The surface this nanobody covers runs from a glycine-bearing loop across the face of a neighbouring helix, with further loops at its rim. It belongs to a UspA domain-containing protein from Alicyclobacillus.

Target sequence: MERIVVAVDGSETRKLVSMVNTLMDRFEEAELIAIYVSPAETLRFGNVPEHYEQALVERLREHVTHTLWHRLGNRVQFYNERGHPVHTICRAAVKLGANLIVIGSHTQGAVDRMLLGSTSQGVVHRSEIPVLVVKES

Starting nanobody: QVQLVESGGGLVQPGGSLRLSCAASRSLLSIFSMGWYRQAPGKERESVASHFIGLPAYYADSVKGRFTISRDNAKNTVYLQMNSLKPEDTAVYYCTTGIGIFGGLSWGQGTQVTVSS

The predicted pose of the binder on its target:
């Protein structure tokens, strides 16, 4: 295990972070790459200025490296690309030479029938790389 | 699976005010962002307001000057103060965390806001 990719958006749970830490402790030579995909189309907040979006991505990078996985030091890197979340996560993971994609279940709403959120479900279906889904409930 | 709990909705006359609350579960390690979305029947979900660590709050154009988002970091709770309410503000209001690649919708049931004479 040389490279683990984790998909992030700032909503990471203790379970997700703990699972990644366990993997990184077991695979001591592995590197972690946290992937954030910026939406390709209109920003979810409508007319958000480009400089605000850039600052937002930078704050997420700092959150990943200084809050979520500070203990990993230089073994954690942040990768950002604009695009469709599912396609971009799967393609970037291959490009980055990942052996594993780690993703939260990210279920939506109060309806208990969904086991996975739409992005997580799409990554599971489309990935050429093994996917570890961390259930968050 | 519920990590966010919305409250504070209700029925109010045009021009009235409501304050919504969104409390984050302790299962979240650290809250990078919290925000509000709304969805009226038969319409697409729209973002209303967001609070991000280290950045100014963001507001949709349709609510600027009327709505104010604030955060109580000690309680991991975000508030949406809604003033000068209009019938067009009628919707189910959801809070969310993260910056949206995982769907961006509320982790709970939402809270109904109805603005009607």
């Amino acid at each position: 295990m040389e490279r683990i990719v984790v998909a992030v958006d700032g909503s990471e749970t203790r379970k997700l972070v703990s699972m990644v830490n366990t993997l990184m402790d077991r695979f001591e030579e592995a590197e972690l790459i946290a992937i954030y995909v910026s939406p390709a189309e209109t920003l979810r907040f409508g007319n958000v200025p480009e400089h605000y979006e850039q600052a937002l991505v930078e704050r997420l990078r700092e959150h990943v490296t200084h809050t979520l996985w500070h203990r990993l030091g230089n073994r954690v890197q942040f990768y950002n690309e604009r695009g469709h979340p599912v396609h971009t996560i799967c393609r970037a993971a291959v490009k980055l030479g990942a052996n594993l994609i780690v993703i939260g279940s990210h279920t939506q709403g109060a309806v208990d029938r969904m086991l996975l959120g739409s992005t997580s479900q799409g990554v599971v279906h489309r990935s050429e790389i093994p996917v570890l889904v961390v259930k968050e409930s | 699976q519920v990590q966010l709990v919305e409250s504070g909705g209700g029925l109010v006359q045009p021009g009235g005010s409501l304050r919504l609350s969104c409390a984050a579960s302790r299962s979240l390690l650290s809250i990078f962002s919290m925000g509000w979305y709304r969805q009226a029947p038969g319409k697409e979900r729209e973002s209303v307001a967001s609070h991000f660590i280290g950045l100014p709050a963001y507001y949709a154009d349709s609510v600027k000057g009327r709505f104010t988002i604030s955060r109580d970091n000690a309680k991991n709770t975000v508030y949406l103060q809604m003033n000068s309410l209009k019938p067009e503000d009628t919707a189910v209001y959801y809070c969310t965390t993260g910056i949206g690649i995982f769907g961006g919708l509320s982790w709970g049931q939402g809270t109904q806001v109805t603005v009607s004479s």

Residues are numbered sequentially along each chain, not by an antibody scheme. Every structure and effect on binding here is computed by a prediction model, not measured. Each candidate carries substitutions in the binder and is compared with the reference, the best design so far.

Gain, loss or no change from phenylalanine 32 to tyrosine with isoleucine 99 to alanine? A large predicted loss, with no reliable pose. The binder's Phe32, in CDR1, lies against the target's Gly10, Leu56, Arg59, Leu60 and His63, while its Ile99, in CDR3, covers the target's Asp9, Tyr36 and Leu56. Burying a hydroxyl or removing hydrophobic bulk could each be costly.

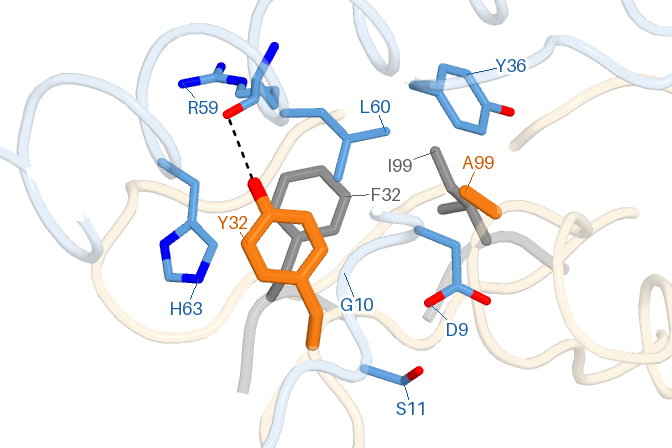
Phenylalanine 32 to tyrosine and isoleucine 99 to alanine near target Asp9, Tyr36 and Leu60, with old side chains gray, new ones orange and target residues blue. These views use one predicted model apiece and draw its polar contacts as dashes; some don't hold up in repeat predictions, and the text doesn't count them.

Will serine 50 to tyrosine with tyrosine 58 to asparagine let the binder engage more strongly? No, less strongly, the model predicts, and the pose becomes uncertain. In CDR2, Ser50 has no steady contact, but Tyr58 hydrogen-bonds to the target's Asn47 backbone and rests on its Val48 and Tyr52. Asparagine may fall short there, or the new ring may crowd the interface.

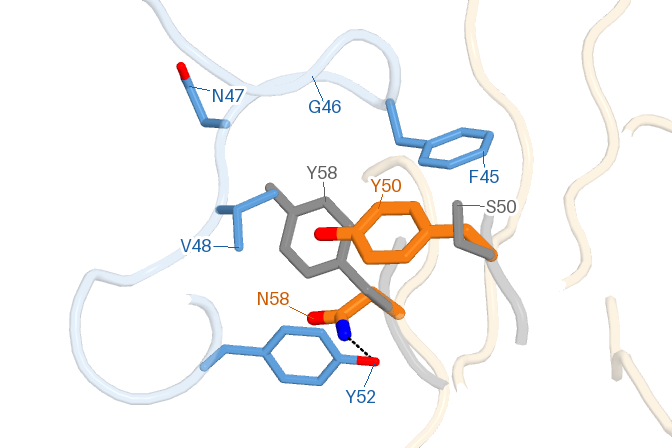
Serine 50 to tyrosine and tyrosine 58 to asparagine beside target Phe45, Asn47, Val48 and Tyr52.

Up, down or flat: where does glycine 98 to glutamine send predicted binding? Sharply down, with no dependable placement. This CDR3 glycine only grazes the target's Asp9, Gly10 and Ser11. Since it changes alone, the position probably lacks room for a side chain or needs glycine's backbone freedom.

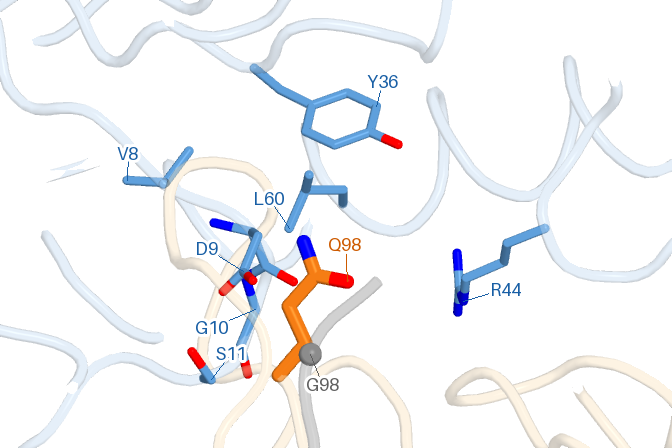
Glycine 98 to glutamine, laid onto the reference pose, near target Asp9, Gly10 and Ser11.

Is serine 27 to aspartate with isoleucine 99 to leucine likely to gain or lose affinity? It is predicted to gain, and becomes the reference. The binder's position 27 keeps its backbone hydrogen bond to target Arg14, whose charge may suit aspartate. Leu99 keeps its hold on target Asp9 and Tyr36 but leaves Leu56. The binder's Gly54 also gains a backbone bond to target Arg59. Neither substitution can claim the credit alone.

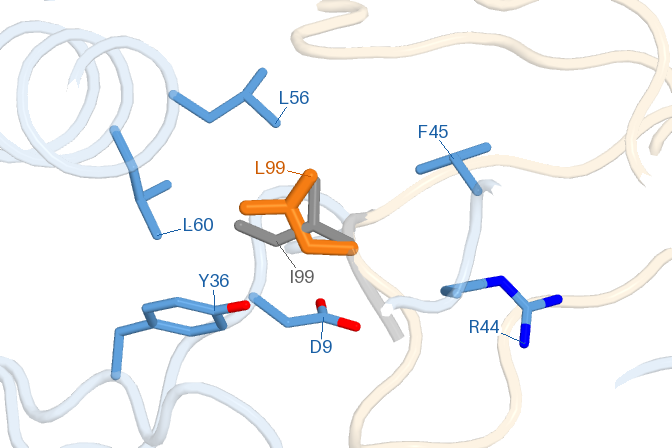
Isoleucine 99 to leucine among target Asp9, Tyr36, Phe45 and Leu56.

Does leucine 55 to histidine with leucine 99 to valine help or harm? It harms predicted binding badly, and the model cannot settle on a complex. The binder's Leu55, in CDR2, sits on the target helix at Tyr52, Ala55, Leu56 and Arg59. Histidine is more polar for that patch, and valine has less reach toward target Tyr36, so either may be responsible.

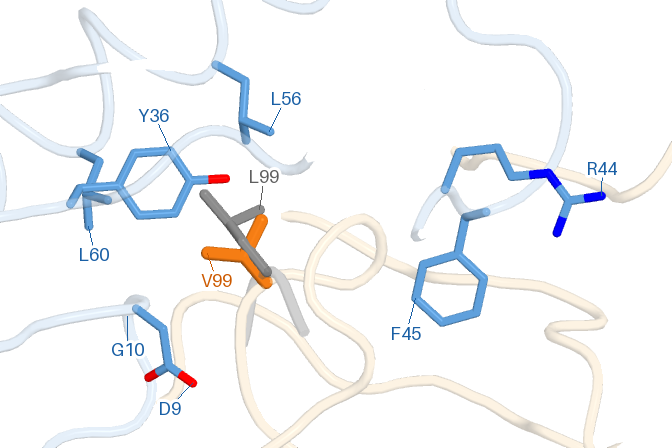
Leucine 99 to valine near target Asp9, Tyr36 and Leu56.

Does arginine 26 to serine with leucine 105 to phenylalanine bring gain, loss or no change? Essentially no predicted change. The binder's position 26 bonds to target Arg14 through backbone, which serine preserves. Its Leu105 merely brushes target Gln108, and Phe105 reaches target Phe45, but the binder's Phe52 loses that same ring, perhaps an even trade.

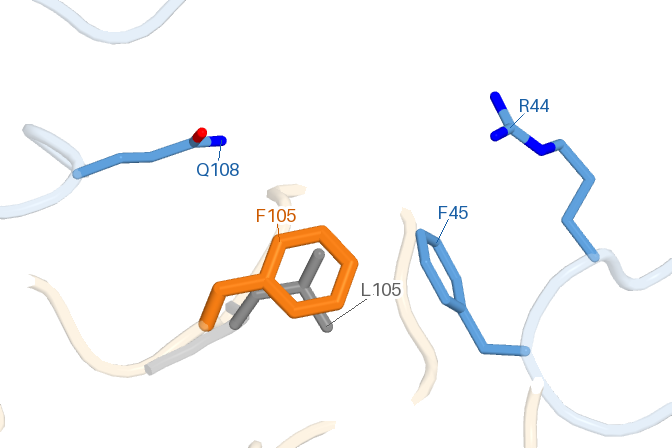
Leucine 105 to phenylalanine near target Arg44, Phe45 and Gln108.

Will phenylalanine 102 to leucine tighten the binder's grip? No, the predicted grip is about the same. Leucine, in CDR3, retains the target's Ala7, Val8, Asp9 and His106, gives up its Ile103 and Thr119, and adds a backbone bond to Asp9. This pocket apparently does not require an aromatic ring.

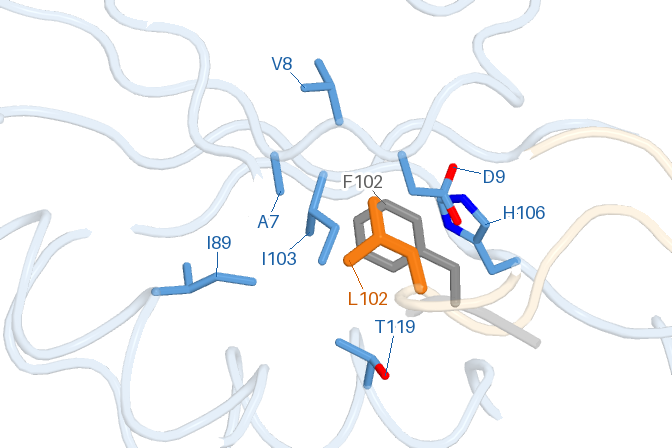
Phenylalanine 102 to leucine among target Ala7, Val8, Ile103, His106 and Thr119.

Does binding go up, down or stay flat with serine 33 to arginine and glycine 104 to glutamate? Up, in the prediction, and this candidate is the new reference. The binder's Ser33 has no steady partner, whereas Arg33 lies against target Phe45. Its Gly104 only skims target Arg44, whereas Glu104 forms a salt bridge with it. Both longer side chains reach the same target loop, and either may contribute.

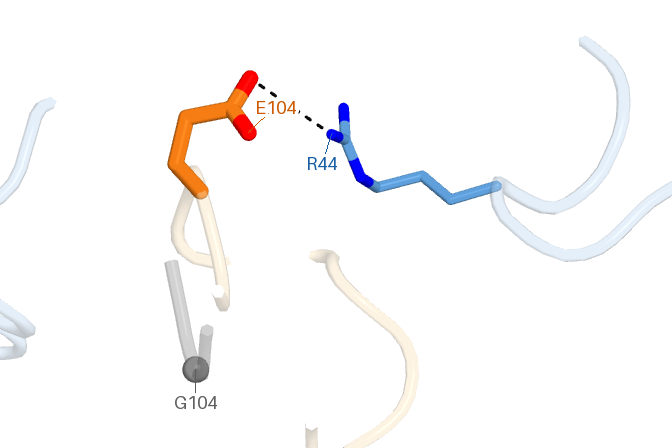
Glycine 104 to glutamate beside target Arg44, with the old binder laid onto the new pose.

Should phenylalanine 32 to lysine with isoleucine 101 to proline gain or lose affinity? It is expected to lose heavily, and yields no trustworthy pose. Lysine brings charge to the binder ring's place between target Leu56 and Leu60. The binder's Ile101 packs against target Tyr36, Pro39 and Pro85, with backbone bonds to Asp9 and Thr119. Proline lacks an amide hydrogen and could distort that arrangement.

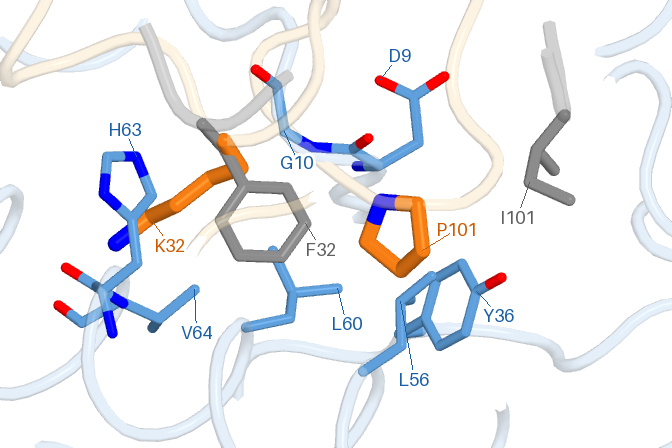
Phenylalanine 32 to lysine and isoleucine 101 to proline, laid onto the reference pose, near target Asp9, Tyr36 and Leu60.

Plainly, does leucine 99 to lysine with phenylalanine 102 to valine help or harm? Neither, really, by prediction, although the pose shifts. The binder's Lys99 trades hydrophobic packing for a salt bridge to target Asp9 and hydrogen bonds to Ser11 and the His106 backbone. Its Val102 leaves the pocket for target Pro39, Arg44 and Phe45. The new contacts seem to offset the lost ones.

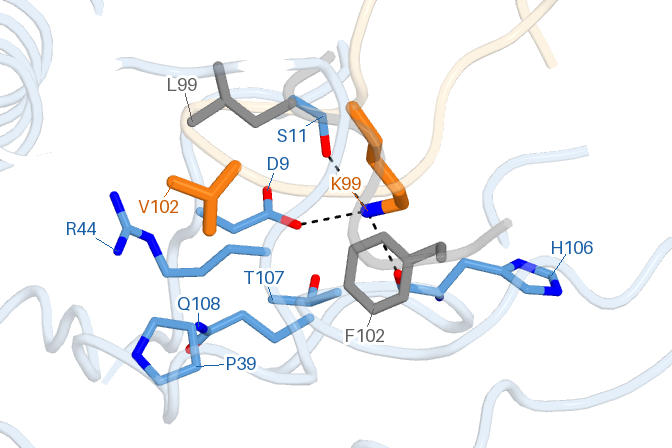
Leucine 99 to lysine and phenylalanine 102 to valine near target Asp9, Arg44 and His106, with the old binder laid onto the new pose.

Gain, loss or no change from aspartate 27 to lysine with arginine 33 to glutamate? A predicted loss. The binder's Lys27 keeps the backbone bond to target Arg14 but puts like charges near each other. Its Glu33 swaps packing on target Phe45 for a salt bridge to Arg44, already the partner of binder Glu104 in the reference. A new salt bridge does not guarantee improvement.

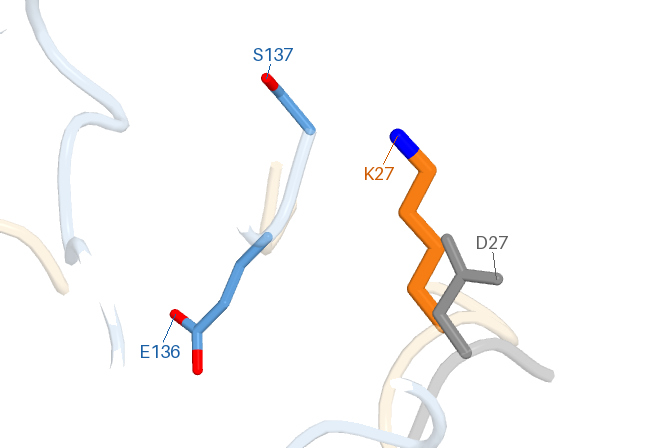
Aspartate 27 to lysine near target Glu136 and Ser137.

Will arginine 33 to tryptophan with glycine 103 to aspartate strengthen engagement? No, it is predicted to be far weaker, with no convincing pose. The binder's Arg33 rests flexibly on target Phe45, where rigid tryptophan may not fit. Its Gly103 sits just beside target Arg44, but a complementary charge may be useless if the CDR3 turn needs glycine.

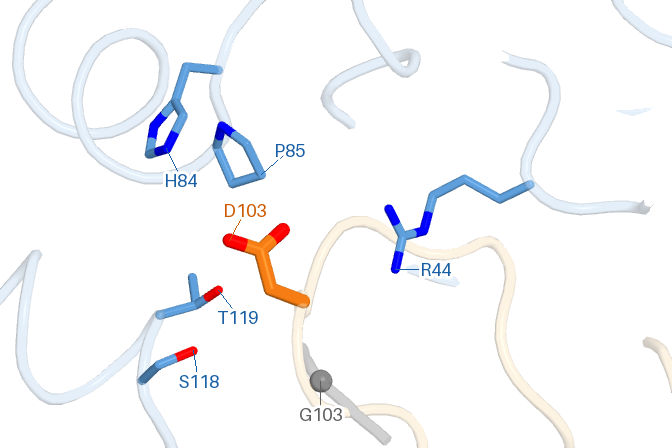
Glycine 103 to aspartate near target Arg44, Pro85 and Thr119.

Up, down or flat for phenylalanine 32 to isoleucine with phenylalanine 52 to isoleucine? Predicted binding goes down. The binder's Ile32 keeps target Gly10, Leu60 and His63, adding a backbone bond to Gly10, but loses Leu56 and Arg59. Its Ile52 keeps target Tyr52 and Leu56 but loses Phe45. Some CDR3 backbone bonds to target Asp9 also disappear. The smaller side chains seem to underfill these sites.

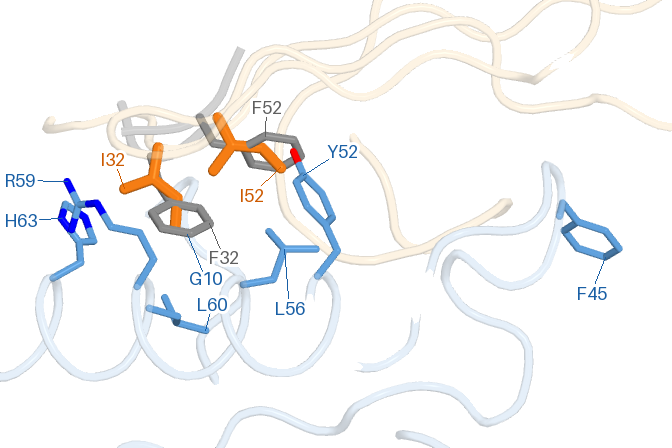
Phenylalanines 32 and 52 to isoleucine against target Phe45, Tyr52, Leu56 and Arg59.

Is affinity likely to rise or fall with phenylalanine 52 to tryptophan and glycine 98 to phenylalanine? A steep fall is predicted, and the placement is unreliable. Tryptophan enlarges a binder ring already fitted among target Phe45, Tyr52 and Leu56. Yet glutamine alone was very costly at binder position 98, so losing that glycine may be explanation enough.

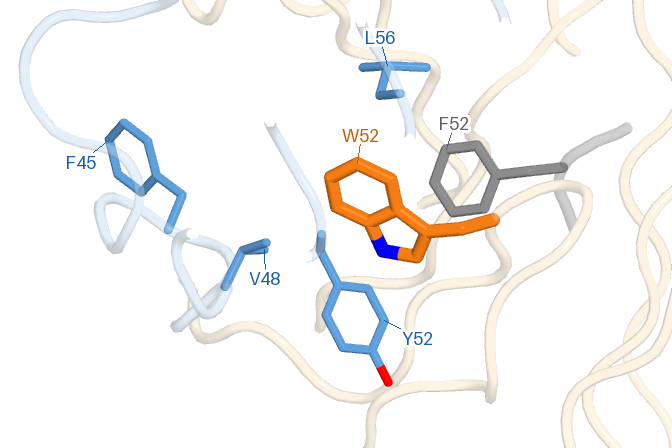
Phenylalanine 52 to tryptophan near target Phe45, Val48, Tyr52 and Leu56.

Does aspartate 27 to serine with arginine 33 to serine help or harm? It harms predicted binding. Both binder positions return to their starting residues: Ser27 keeps the backbone bond to target Arg14, while Ser33 loses target Phe45. Since the binder's Leu99 and Glu104 remain, at least one of the reverted side chains evidently contributes.

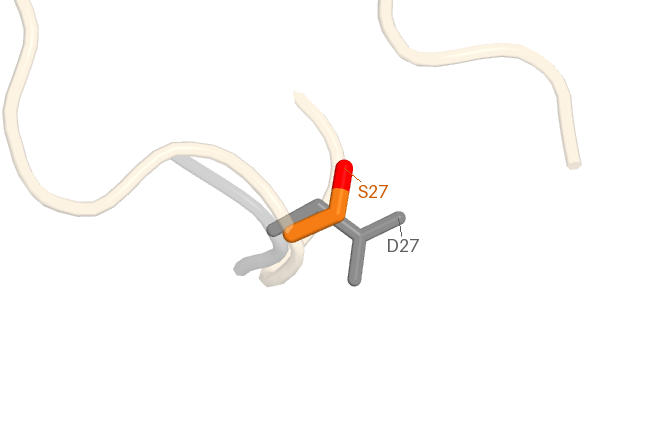
Aspartate 27 to serine, with no target residue close enough to draw.

Gain, loss or no change from arginine 26 to tyrosine? A large predicted gain, making this candidate the reference. The binder's Arg26 offers a backbone bond to target Arg14, whereas Tyr26 packs against target Thr13. CDR1 rearranges: Asp27 exchanges its backbone bond for a salt bridge to target Arg14, Ser30 bonds to the target's Glu12 backbone, and Leu29 loses some packing. Framework Gln3 also reaches the target's Glu136 backbone. Serine here, in a paired change, brought no gain, so the ring probably matters beyond removing a positive charge.

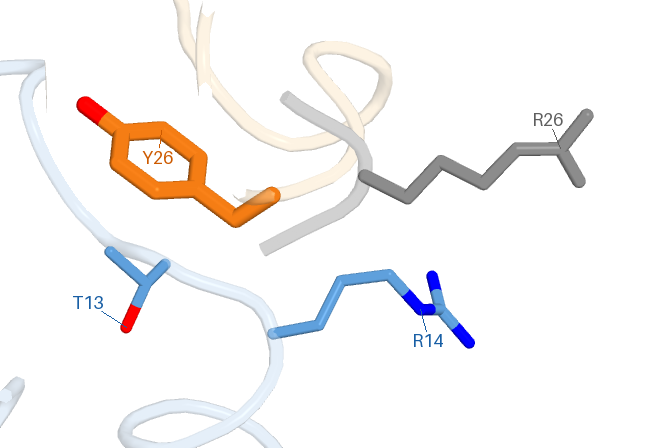
Arginine 26 to tyrosine beside target Thr13 and Arg14.

Will leucine 105 to aspartate make the binder hold more strongly? No, far less strongly, the model predicts. The binder's Leu105 now has no steady target contact, and Asp105 gains a hydrogen bond to target Ser118, while binder Gln3 loses target Glu136. These contacts hardly explain so large a drop. As phenylalanine was tolerated earlier, CDR3 may need a hydrophobic residue here to hold its shape.

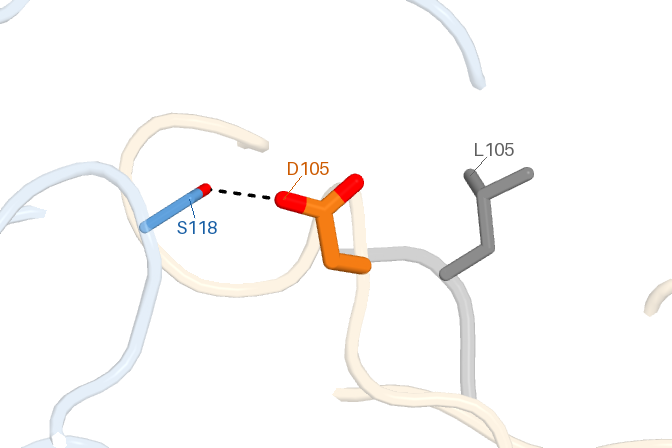
Leucine 105 to aspartate near target Ser118, with the old binder laid onto the new pose.

Up, down or flat with isoleucine 31 to arginine and phenylalanine 52 to aspartate? Far down in the prediction, with no credible pose. The binder's Ile31 rests on target Ser11 and Thr13, and arginine there brings positive charge near target Arg14. Aspartate replaces the binder's ring with a charge among target Phe45, Tyr52 and Leu56. Either could disrupt the fit.

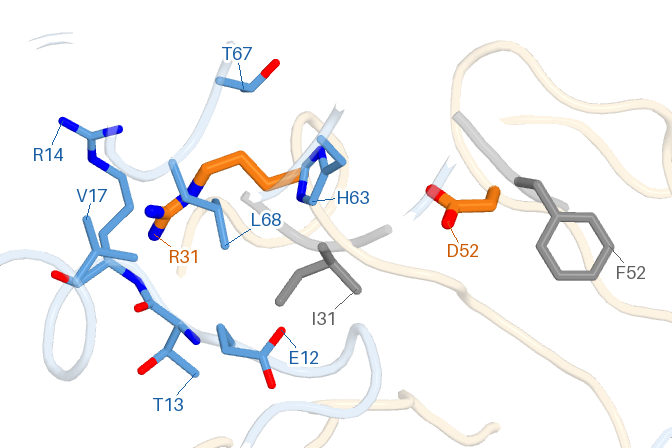
Isoleucine 31 to arginine and phenylalanine 52 to aspartate, laid onto the reference pose, with target Thr13, Arg14 and His63.

The best design overall carries arginine 26 to tyrosine, serine 27 to aspartate, serine 33 to arginine, isoleucine 99 to leucine and glycine 104 to glutamate. Its predicted binding is far better than the start's, and its modelled interface is confident.

Final nanobody: QVQLVESGGGLVQPGGSLRLSCAASYDLLSIFRMGWYRQAPGKERESVASHFIGLPAYYADSVKGRFTISRDNAKNTVYLQMNSLKPEDTAVYYCTTGLGIFGELSWGQGTQVTVSS

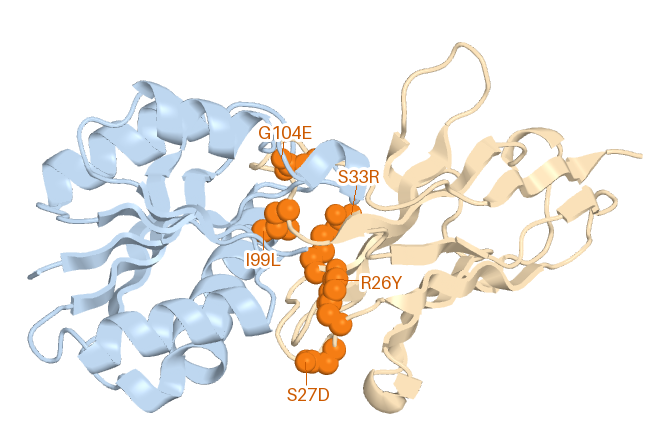
The final complex, with the target pale blue, the binder pale orange and side chains that differ from the start as orange spheres.

What does this target want? The predictions favor a hydrophobic centre, with binder Phe32, Phe52, Leu55 and Tyr58 covering the target's helix and adjoining loop, though these were only changed in pairs. In CDR3, they favor Leu99 and Ile101 around target Asp9 and Tyr36, backbone bonds to Asp9, and phenylalanine or leucine at 102. At the rim, they favor binder Tyr26 on target Thr13, the clearest single improvement, with Asp27 facing target Arg14 and Arg33 on target Phe45. Binder Glu104 also stays, although its salt bridge to target Arg44 is not evident in the final model.

The predictions argue against replacing binder Gly98 or putting aspartate at 105 and, less certainly, against replacing Gly103, shortening residue 99, or shrinking or charging the rings at 32 and 52.